# A nanobody against the helix and strand face of Bgt-51729

A helical tyrosine marks this site on Bgt-51729, a protein from the powdery mildew fungus Blumeria graminis. Beside it lie leucines, an aspartate and strands rich in polar side chains. All structures and binding effects described here are predicted by computation, and none has been measured.

Target sequence: MKFLGAASTGAITSLLLLVPAALGTQVYTCYRSQPLSKALIDDLARYATADQVYENDPGYGDRQVHKTHRFSKNKDATGSVDYLIQIVGPQNTIMVFEYSSHSWLECPLS

Starting nanobody: QVQLQESGGGLVQPGGSLRLSCAASGTSLSMYLMGWYRQAPGKERELVASIENRGSKHYAESVEGRFTISRDNVKNTLYLQMNSLKPEDTAMYYCRDLDSESWGQGTQVTVSS

The predicted pose of the binder on its target:
Amino acid sequence: MKFLGAASTGAITSLLLLVPAALGTQVYTCYRSQPLSKALIDDLARYATADQVYENDPGYGDRQVHKTHRFSKNKDATGSVDYLIQIVGPQNTIMVFEYSSHSWLECPLS
Amino acid sequence: QVQLQESGGGLVQPGGSLRLSCAASGTSLSMYLMGWYRQAPGKERELVASIENRGSKHYAESVEGRFTISRDNVKNTLYLQMNSLKPEDTAMYYCRDLDSESWGQGTQVTVSS
């Protein structure tokens, strides 16, 4: 005799994970790491400077990258993750990137 | 979970100095990305200084040259050395673990003649 009802426990867990995102809290969603809150990124972006805009940065030459800030966070027992904040374009739009697989991958705001 | 407790605030005259301390504890504590915030009456909370896992330090323009952030990873303690204090530095000062986004309770700094 098998208990078929026990298999549905996972669906409840999935619904709980979606509720915080549905409350309109904005985050930058990265490829391998936990989302970064918009509030944290806004604070760190205030440190951005023009002195560290490099040719190997994403969008160099294509976008108007005015300023950058680089920082690291603890990911887990395997180490830290490096991030790049760019201030770009005529409206000073913030873009965020995670360093993964030897390149900067964009973390879209949602 | 990370717990943070600030101390070292107080009343000081303009031009004076204070050293704030923040004792950190908890599971998964790394001290990798730590910061000091302040909130003056009627103003938004602002990031004043931060320190990264490799030791890089960053400051708000209003305090650069006067404040120094540092950390002792053996004691799990974050410091803010505040020199040449001005009345506009009067605020509640908060320690924050920027990795976990955890906040301390705050310590009051009052600069007045």
């Amino acid at each position: 005799m098998k208990f078929l009802g026990a298999a549905s426990t996972g669906a409840i867990t999935s619904l709980l994970l979606l509720v915080p995102a549905a409350l309109g809290t904005q985050v930058y969603t990265c490829y391998r790491s936990q989302p970064l809150s918009k509030a944290l990124i806004d604070d760190l972006a205030r440190y951005a400077t023009a002195d560290q805009v490099y040719e190997n940065d994403p969008g160099y030459g294509d976008r108007q990258v005015h300023k950058t800030h680089r920082f690291s966070k603890n990911k887990d027992a395997t180490g830290s993750v490096d991030y790049l904040i760019q201030i770009v374009g005529p409206q000073n739009t913030i873009m965020v990137f995670e360093y993964s697989s030897h390149s900067w991958l964009e973390c879209p705001l949602s | 979970q990370v717990q943070l407790q600030e101390s070292g605030g107080g009343l000081v005259q303009p031009g004076g100095s204070l050293r704030l301390s923040c004792a950190a504890s908890g599971t998964s504590l790394s001290m990798y990305l730590m910061g000091w915030y302040r909130q003056a009456p009627g103003k938004e909370r602002e990031l004043v200084a931060s320190i990264e896992n490799r030791g890089s330090k960053h400051y708000a323009e209003s305090v650069e040259g006067r404040f120094t952030i540092s950390r002792d990873n053996v004691k799990n303690t974050l410091y803010l050395q505040m020199n040449s204090l001005k009345p506009e530095d009067t605020a509640m000062y908060y320690c924050r673990d920027l990795d976990s986004e955890s906040w301390g309770q705050g310590t009051q700094v009052t600069v007045s003649s």

Numbering is sequential along each chain, with no antibody scheme. The binder's framework and CDR2 meet the target's Tyr47, while its three CDRs gather around target residues Phe71 to Asn74. Each round makes substitutions in the incumbent, the best binder so far.

## The helical tyrosine and the strand's end

Round 1, S30Y+S50W in CDR1 and CDR2, ranks worse than the start. Binder Ser30 lies against target Asn74, and Ser50 hydrogen-bonds to target Tyr47. The variant has no reliable pose; either ring might crowd a spot that fits serine.

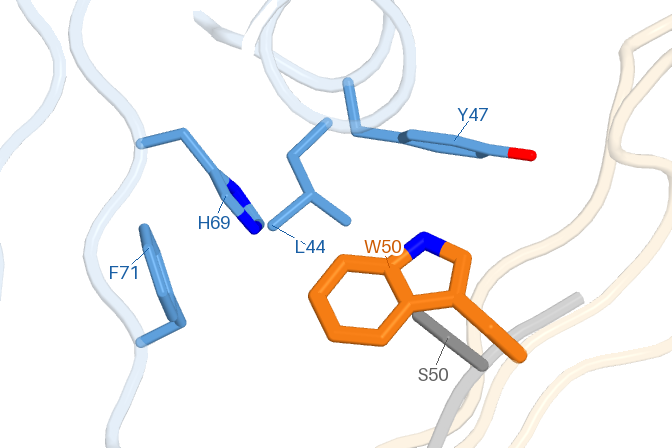
S50W near target Leu44, Tyr47, His69 and Phe71, with the old side chain gray, the new one orange and target residues blue. Dashes in these pictures mark polar contacts in a single prediction; the description keeps to bonds found in a majority of the models.

Y59F+D99Y brings a large predicted loss in round 2. The binder's Tyr59, in CDR2, only grazes target Tyr47, but Asp99 in CDR3 hydrogen-bonds with target Lys73 and Asn74. That makes D99Y the likelier culprit, though no dependable pose emerges.

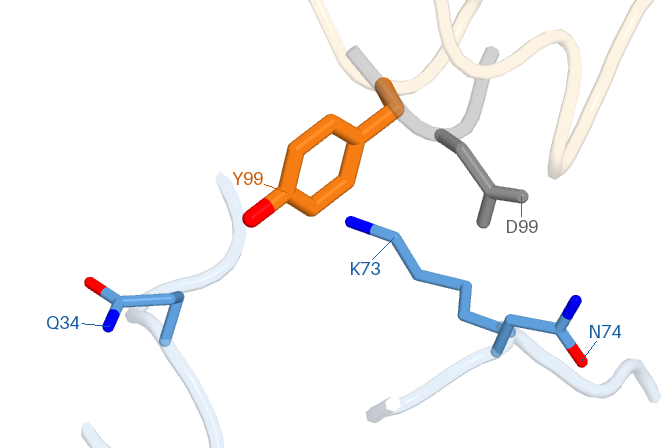
D99Y beside target Gln34, Lys73 and Asn74.

Round 3 pairs L33F+S50K and ranks worse. Binder Leu33, in CDR1, skims target Phe71, Ser72 and Lys73, while lysine puts a long, charged chain in place of the serine bonded to target Tyr47. The placement is uncertain, and the two effects cannot be separated.

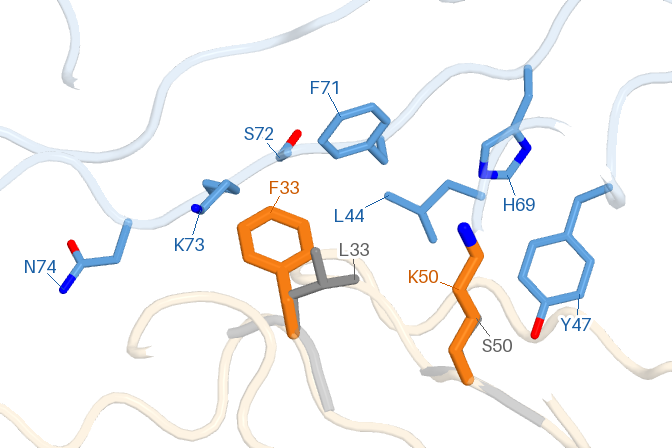
L33F+S50K laid onto the earlier pose, near target Leu44, Tyr47, His69 and Phe71 to Asn74.

L33W alone, in round 4, is a predicted loss, again without a trustworthy pose. Tryptophan may be too bulky for the space leucine loosely occupies beside target Phe71.

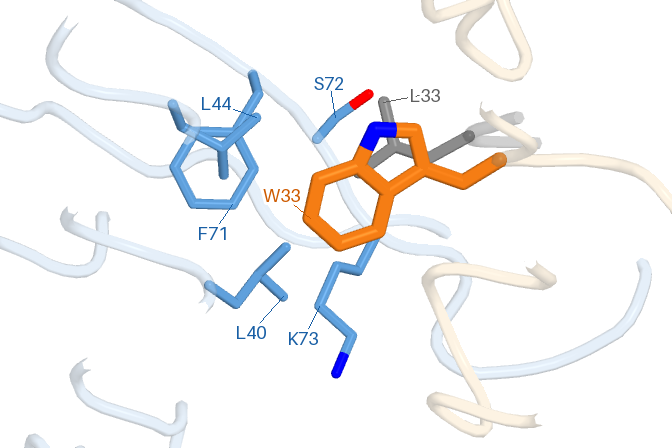
L33W among target Leu40, Leu44 and Phe71 to Lys73.

In round 5, N53T+L98P ranks far worse. Binder Asn53 in CDR2 brushes target Ser72 and Ser80, and Leu98 in CDR3 rests on target Leu40. Proline could remove that hydrophobic contact and distort the loop, but the pose is too uncertain to say.

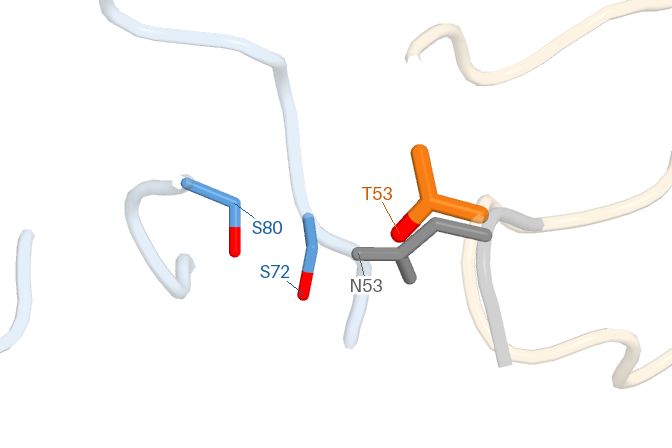
N53T laid onto the earlier pose, near target Ser72 and Ser80.

Round 6 tries Y32L+L33R in CDR1, for a large predicted loss. It removes the ring lying on target Asn74 and Ser80 and introduces positive charge near target Lys73. Repulsion is plausible, though no convincing pose supports it.

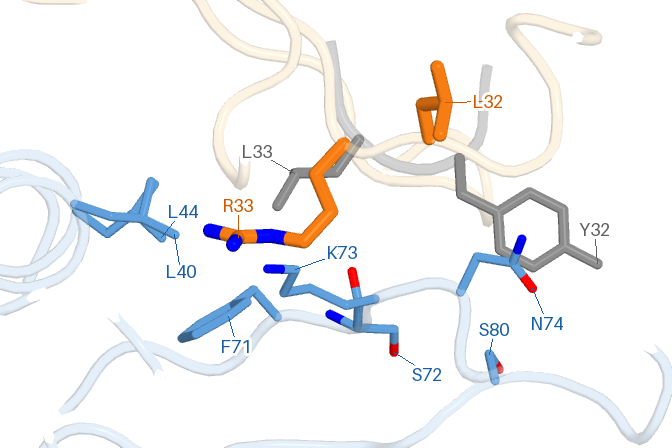
Y32L+L33R laid onto the earlier pose, near target Leu40, Leu44, Phe71 to Asn74 and Ser80.

D99R by itself ranks far worse in round 7 and leaves the pose unresolved. Like tyrosine, arginine adds bulk and removes a negative charge beside target Lys73, suggesting that this position prefers a short acid.

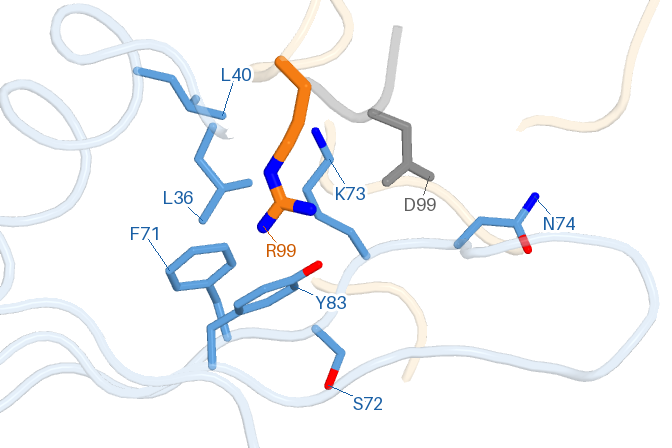
D99R laid onto the earlier pose, near target Leu36, Leu40, Phe71 to Asn74 and Tyr83.

Round 8, Y32S, yields a predicted gain and becomes the incumbent. Serine gives up the ring's packing and only brushes target Asn74. Elsewhere, the binder's Met31 backbone bonds to target Asn74, Leu33 packs on target Lys73, and Glu52 bonds to the backbone of target Ser72. Binder Ser30 loses its packing and Asp99 its hydrogen bonds to this stretch. The smaller side chain apparently lets the loops settle differently.

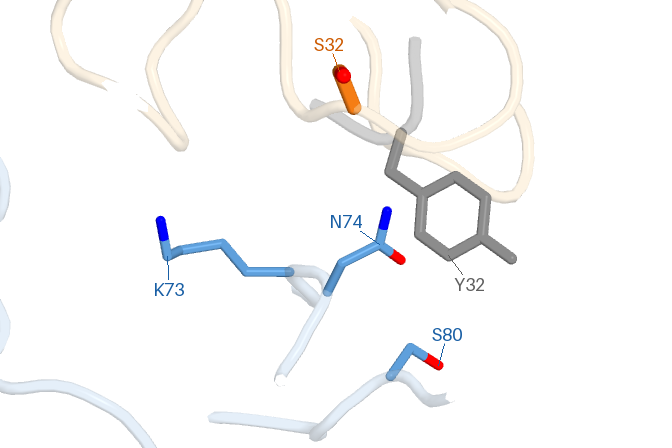
Y32S beside target Lys73, Asn74 and Ser80.

## CDR2 and its neighbors along the strand

N53L, in round 9, ranks worse than the new incumbent. Binder Asn53 now hydrogen-bonds to target Ser72 and Asn74, whereas leucine merely packs on target Lys73. Binder Glu52 also loses its bonds to Ser72, and Leu33 its packing. The cost probably lies in this disrupted polar network.

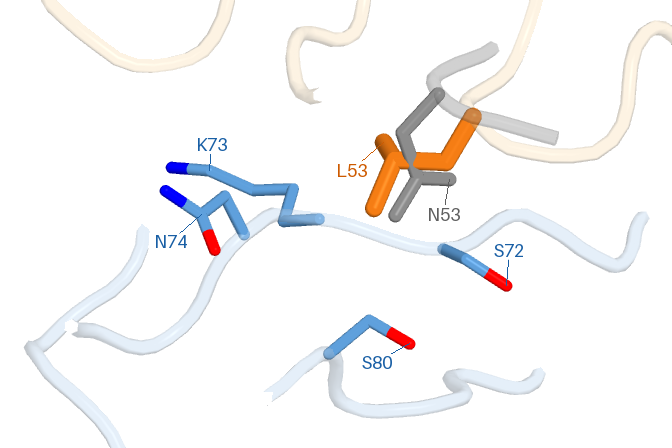
N53L facing target Ser72 to Asn74 and Ser80.

A large predicted loss follows S50N+Y59F in round 10. Asparagine retains a hydrogen bond to target Tyr47 but lacks serine's backbone bond and packing, while position 59 stays peripheral. The looser fit at Tyr47 may matter, although neither substitution is isolated.

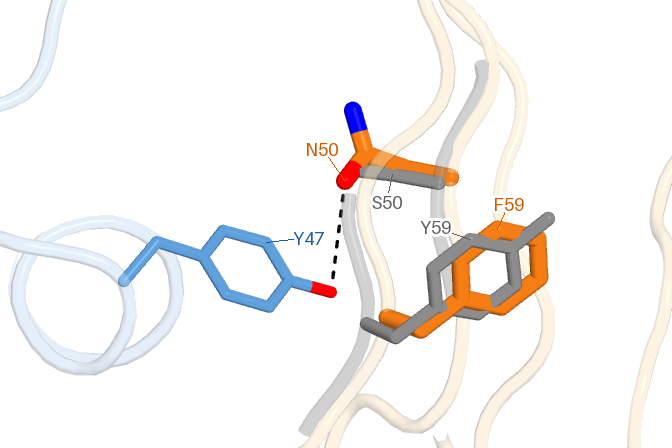
S50N+Y59F around target Tyr47.

Round 11 combines S30D+N53L and ranks worse. Binder position 30 has no lasting contact either way, and Leu53 trades hydrogen bonds for packing on target Ser72. Binder Arg54 gains a bond to that serine, but the losses at Glu52 and Leu33 recur, echoing N53L alone.

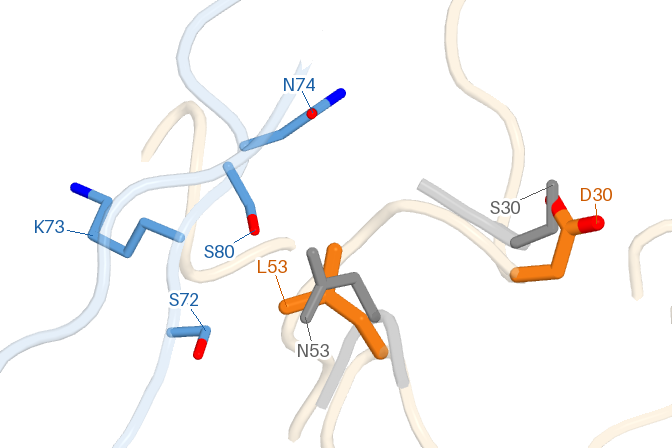
S30D+N53L, with target Ser72 to Asn74 and Ser80.

L33F+S100T ranks better in round 12 and is carried forward. Where leucine packed only on target Lys73, phenylalanine also reaches target Leu44 and Phe71, bridging helix and strand. Binder Arg54 bonds to target Ser72 as Glu52 and Asn53 lose side-chain bonds to it, and Asp99 slips off target Lys73. CDR3 position 100 makes no steady contact, so the ring is the probable, unproven source of the gain. Its earlier loss came with S50K and with Tyr32 still present.

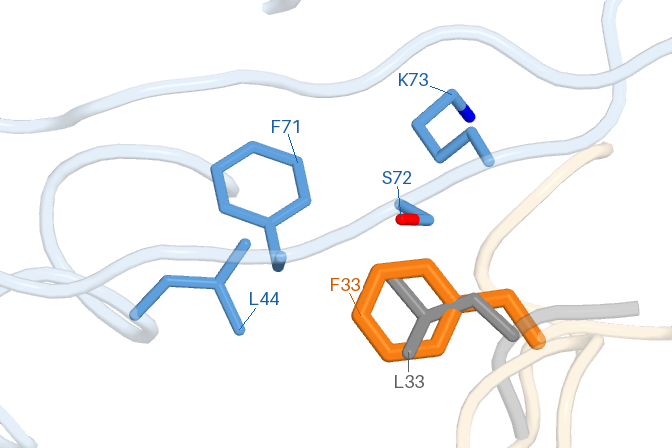
L33F among target Leu44 and Phe71 to Lys73.

Round 13, R54F+L98I, is a large predicted loss. Isoleucine preserves leucine's contacts with target Leu40 and Lys73. Phenylalanine, however, replaces none of the CDR2 arginine's salt bridge to target Asp82 or bonds to target Ser72 and Ser80. Binder Tyr37 also leaves target Asp43, and Ser50 loses its backbone bond to target Tyr47. Removing the arginine seems the likelier cause.

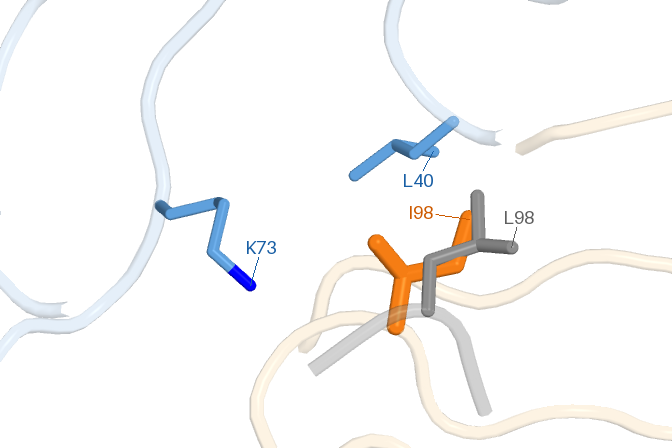
L98I beside target Leu40 and Lys73.

With E52Y+Y59N, round 14 ranks far worse. Tyrosine keeps glutamate's packing on target Phe71 and adds packing and a hydrogen bond with target His69, but drops the bond to target Ser72's backbone. Position 59 remains marginal, and binder Asp99 regains packing on target Lys73. The contacts do not readily explain so large a loss.

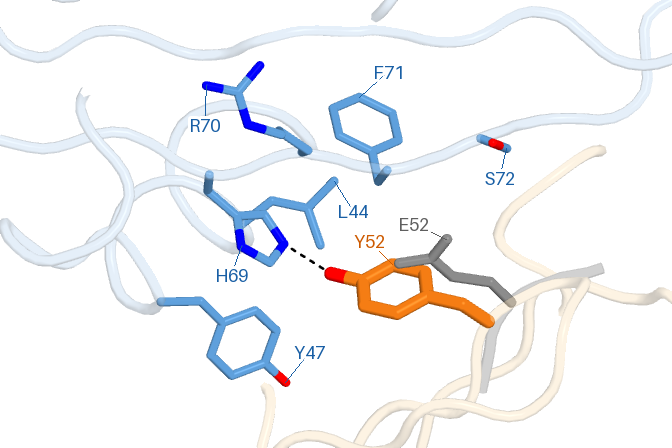
E52Y near target Leu44, Tyr47 and His69 to Ser72.

## The CDR1 rim and the CDR2 polar contacts

S30D alone leaves the ranking essentially unchanged in round 15 and is not kept. Neither serine nor aspartate holds a contact with the target.

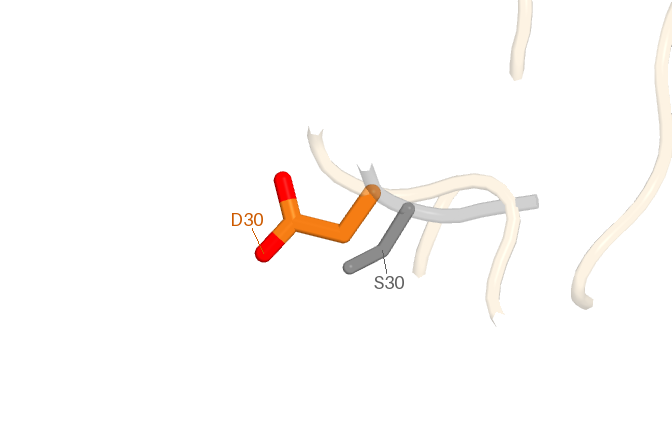
S30D, with no target residue close enough to draw.

Round 16 revisits S30D+N53L and ranks about level with the incumbent, which stays. Leucine exchanges a hydrogen bond to target Asn74 for packing along target Ser72 to Asn74, and binder Glu52 loses its bond to Ser72's backbone. Asn53 no longer bonds to Ser72 in this incumbent, so there may be less to lose than in rounds 9 and 11.

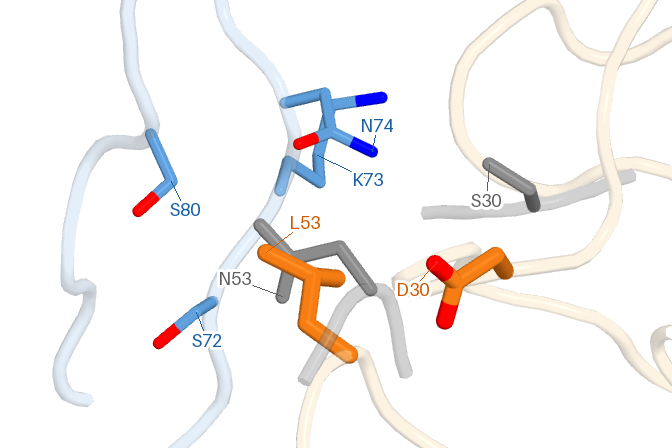
S30D+N53L, with target Ser72 to Asn74 and Ser80.

Round 17 makes S28I+E52D, a predicted gain and the new incumbent. CDR1 position 28 stays clear of the target. The shorter acid gives up packing on target Phe71 but bonds to both the backbone and side chain of target Ser72. Binder Asn53 gains bonds to target Ser72 and Lys73's backbone, and Ser32 packs on target Asn74, while Met31 and Ser50 each shed a hydrogen bond. A closer polar fit from E52D is the natural inference, though it is never tried alone.

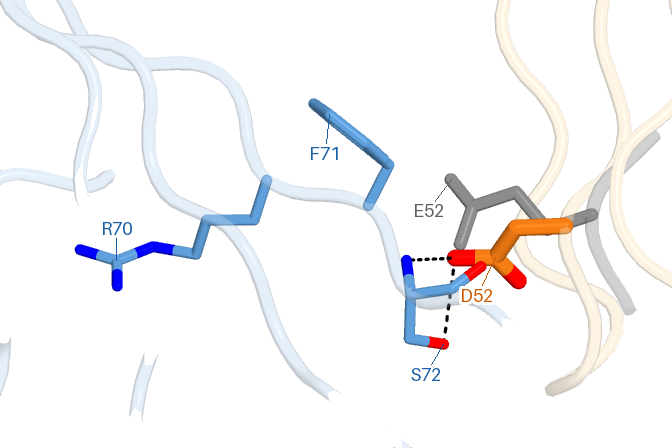
E52D beside target Arg70, Phe71 and Ser72.

S30L+S50D produces no appreciable predicted change in round 18, so the incumbent stands. Leu30 loses serine's faint contact with target Asn74, while binder Ser32 gains a bond to that residue's backbone. Asp50 still packs on target Tyr47 and swaps a backbone hydrogen bond for a side-chain one, apparently an even trade.

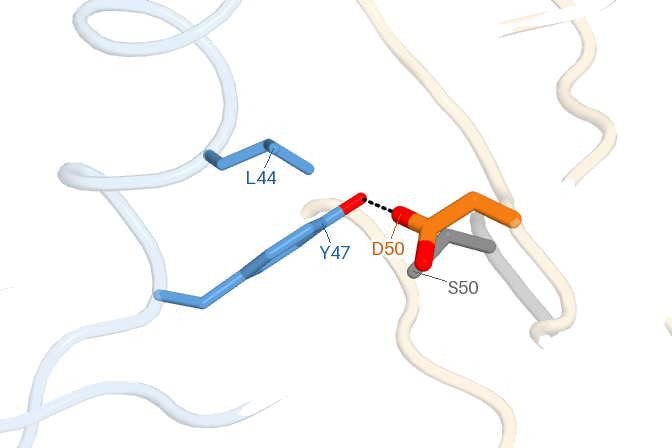
S50D near target Leu44 and Tyr47.

## The assembled interface

The best design is that of round 17, carrying S28I+Y32S+L33F+E52D+S100T. It ranks far better than the start, and its interface is predicted with confidence.

Final nanobody: QVQLQESGGGLVQPGGSLRLSCAASGTILSMSFMGWYRQAPGKERELVASIDNRGSKHYAESVEGRFTISRDNVKNTLYLQMNSLKPEDTAMYYCRDLDTESWGQGTQVTVSS

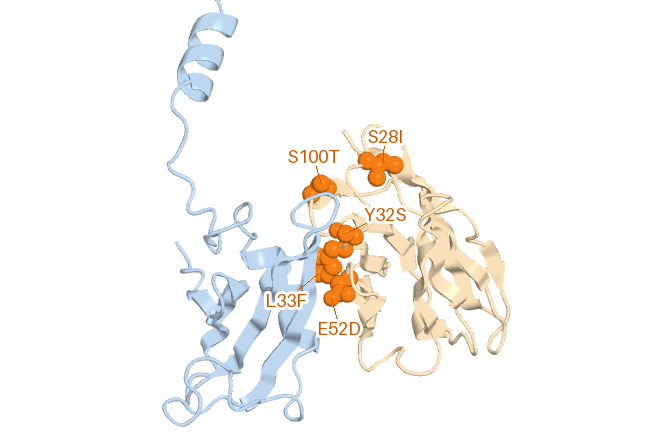
The final complex, with the target pale blue, the binder pale orange and side chains that differ from the start as orange spheres.

## What this target wants

On the helical side, the predictions favor binder Tyr37 bonded to target Asp43, binder Leu47 and His58 against target Tyr47, and serine at position 50, where aspartate appears tolerated. Hydrophobic contact comes from binder Phe33 on target Leu44 and Phe71, and Leu98 on target Leu40.

Along the strand they favor a small residue at binder position 32 and short hydrogen-bonding side chains, Asp52 and Asn53, facing target Ser72. Complementary charges flank these: binder Arg54 pairs with target Asp82, and binder Asp99 with target Lys73. Binder Glu101 adds bonds to target Ser37, while positions 28, 30 and 100 offer little direct contact.

The predictions argue against tryptophan at binder position 33 and arginine at 99, and leucine at 53 is at best neutral. Evidence from paired substitutions alone also advises against bulk at 50 or 52, arginine at 33, proline at 98, tyrosine at 99, and giving up Arg54 or Tyr59.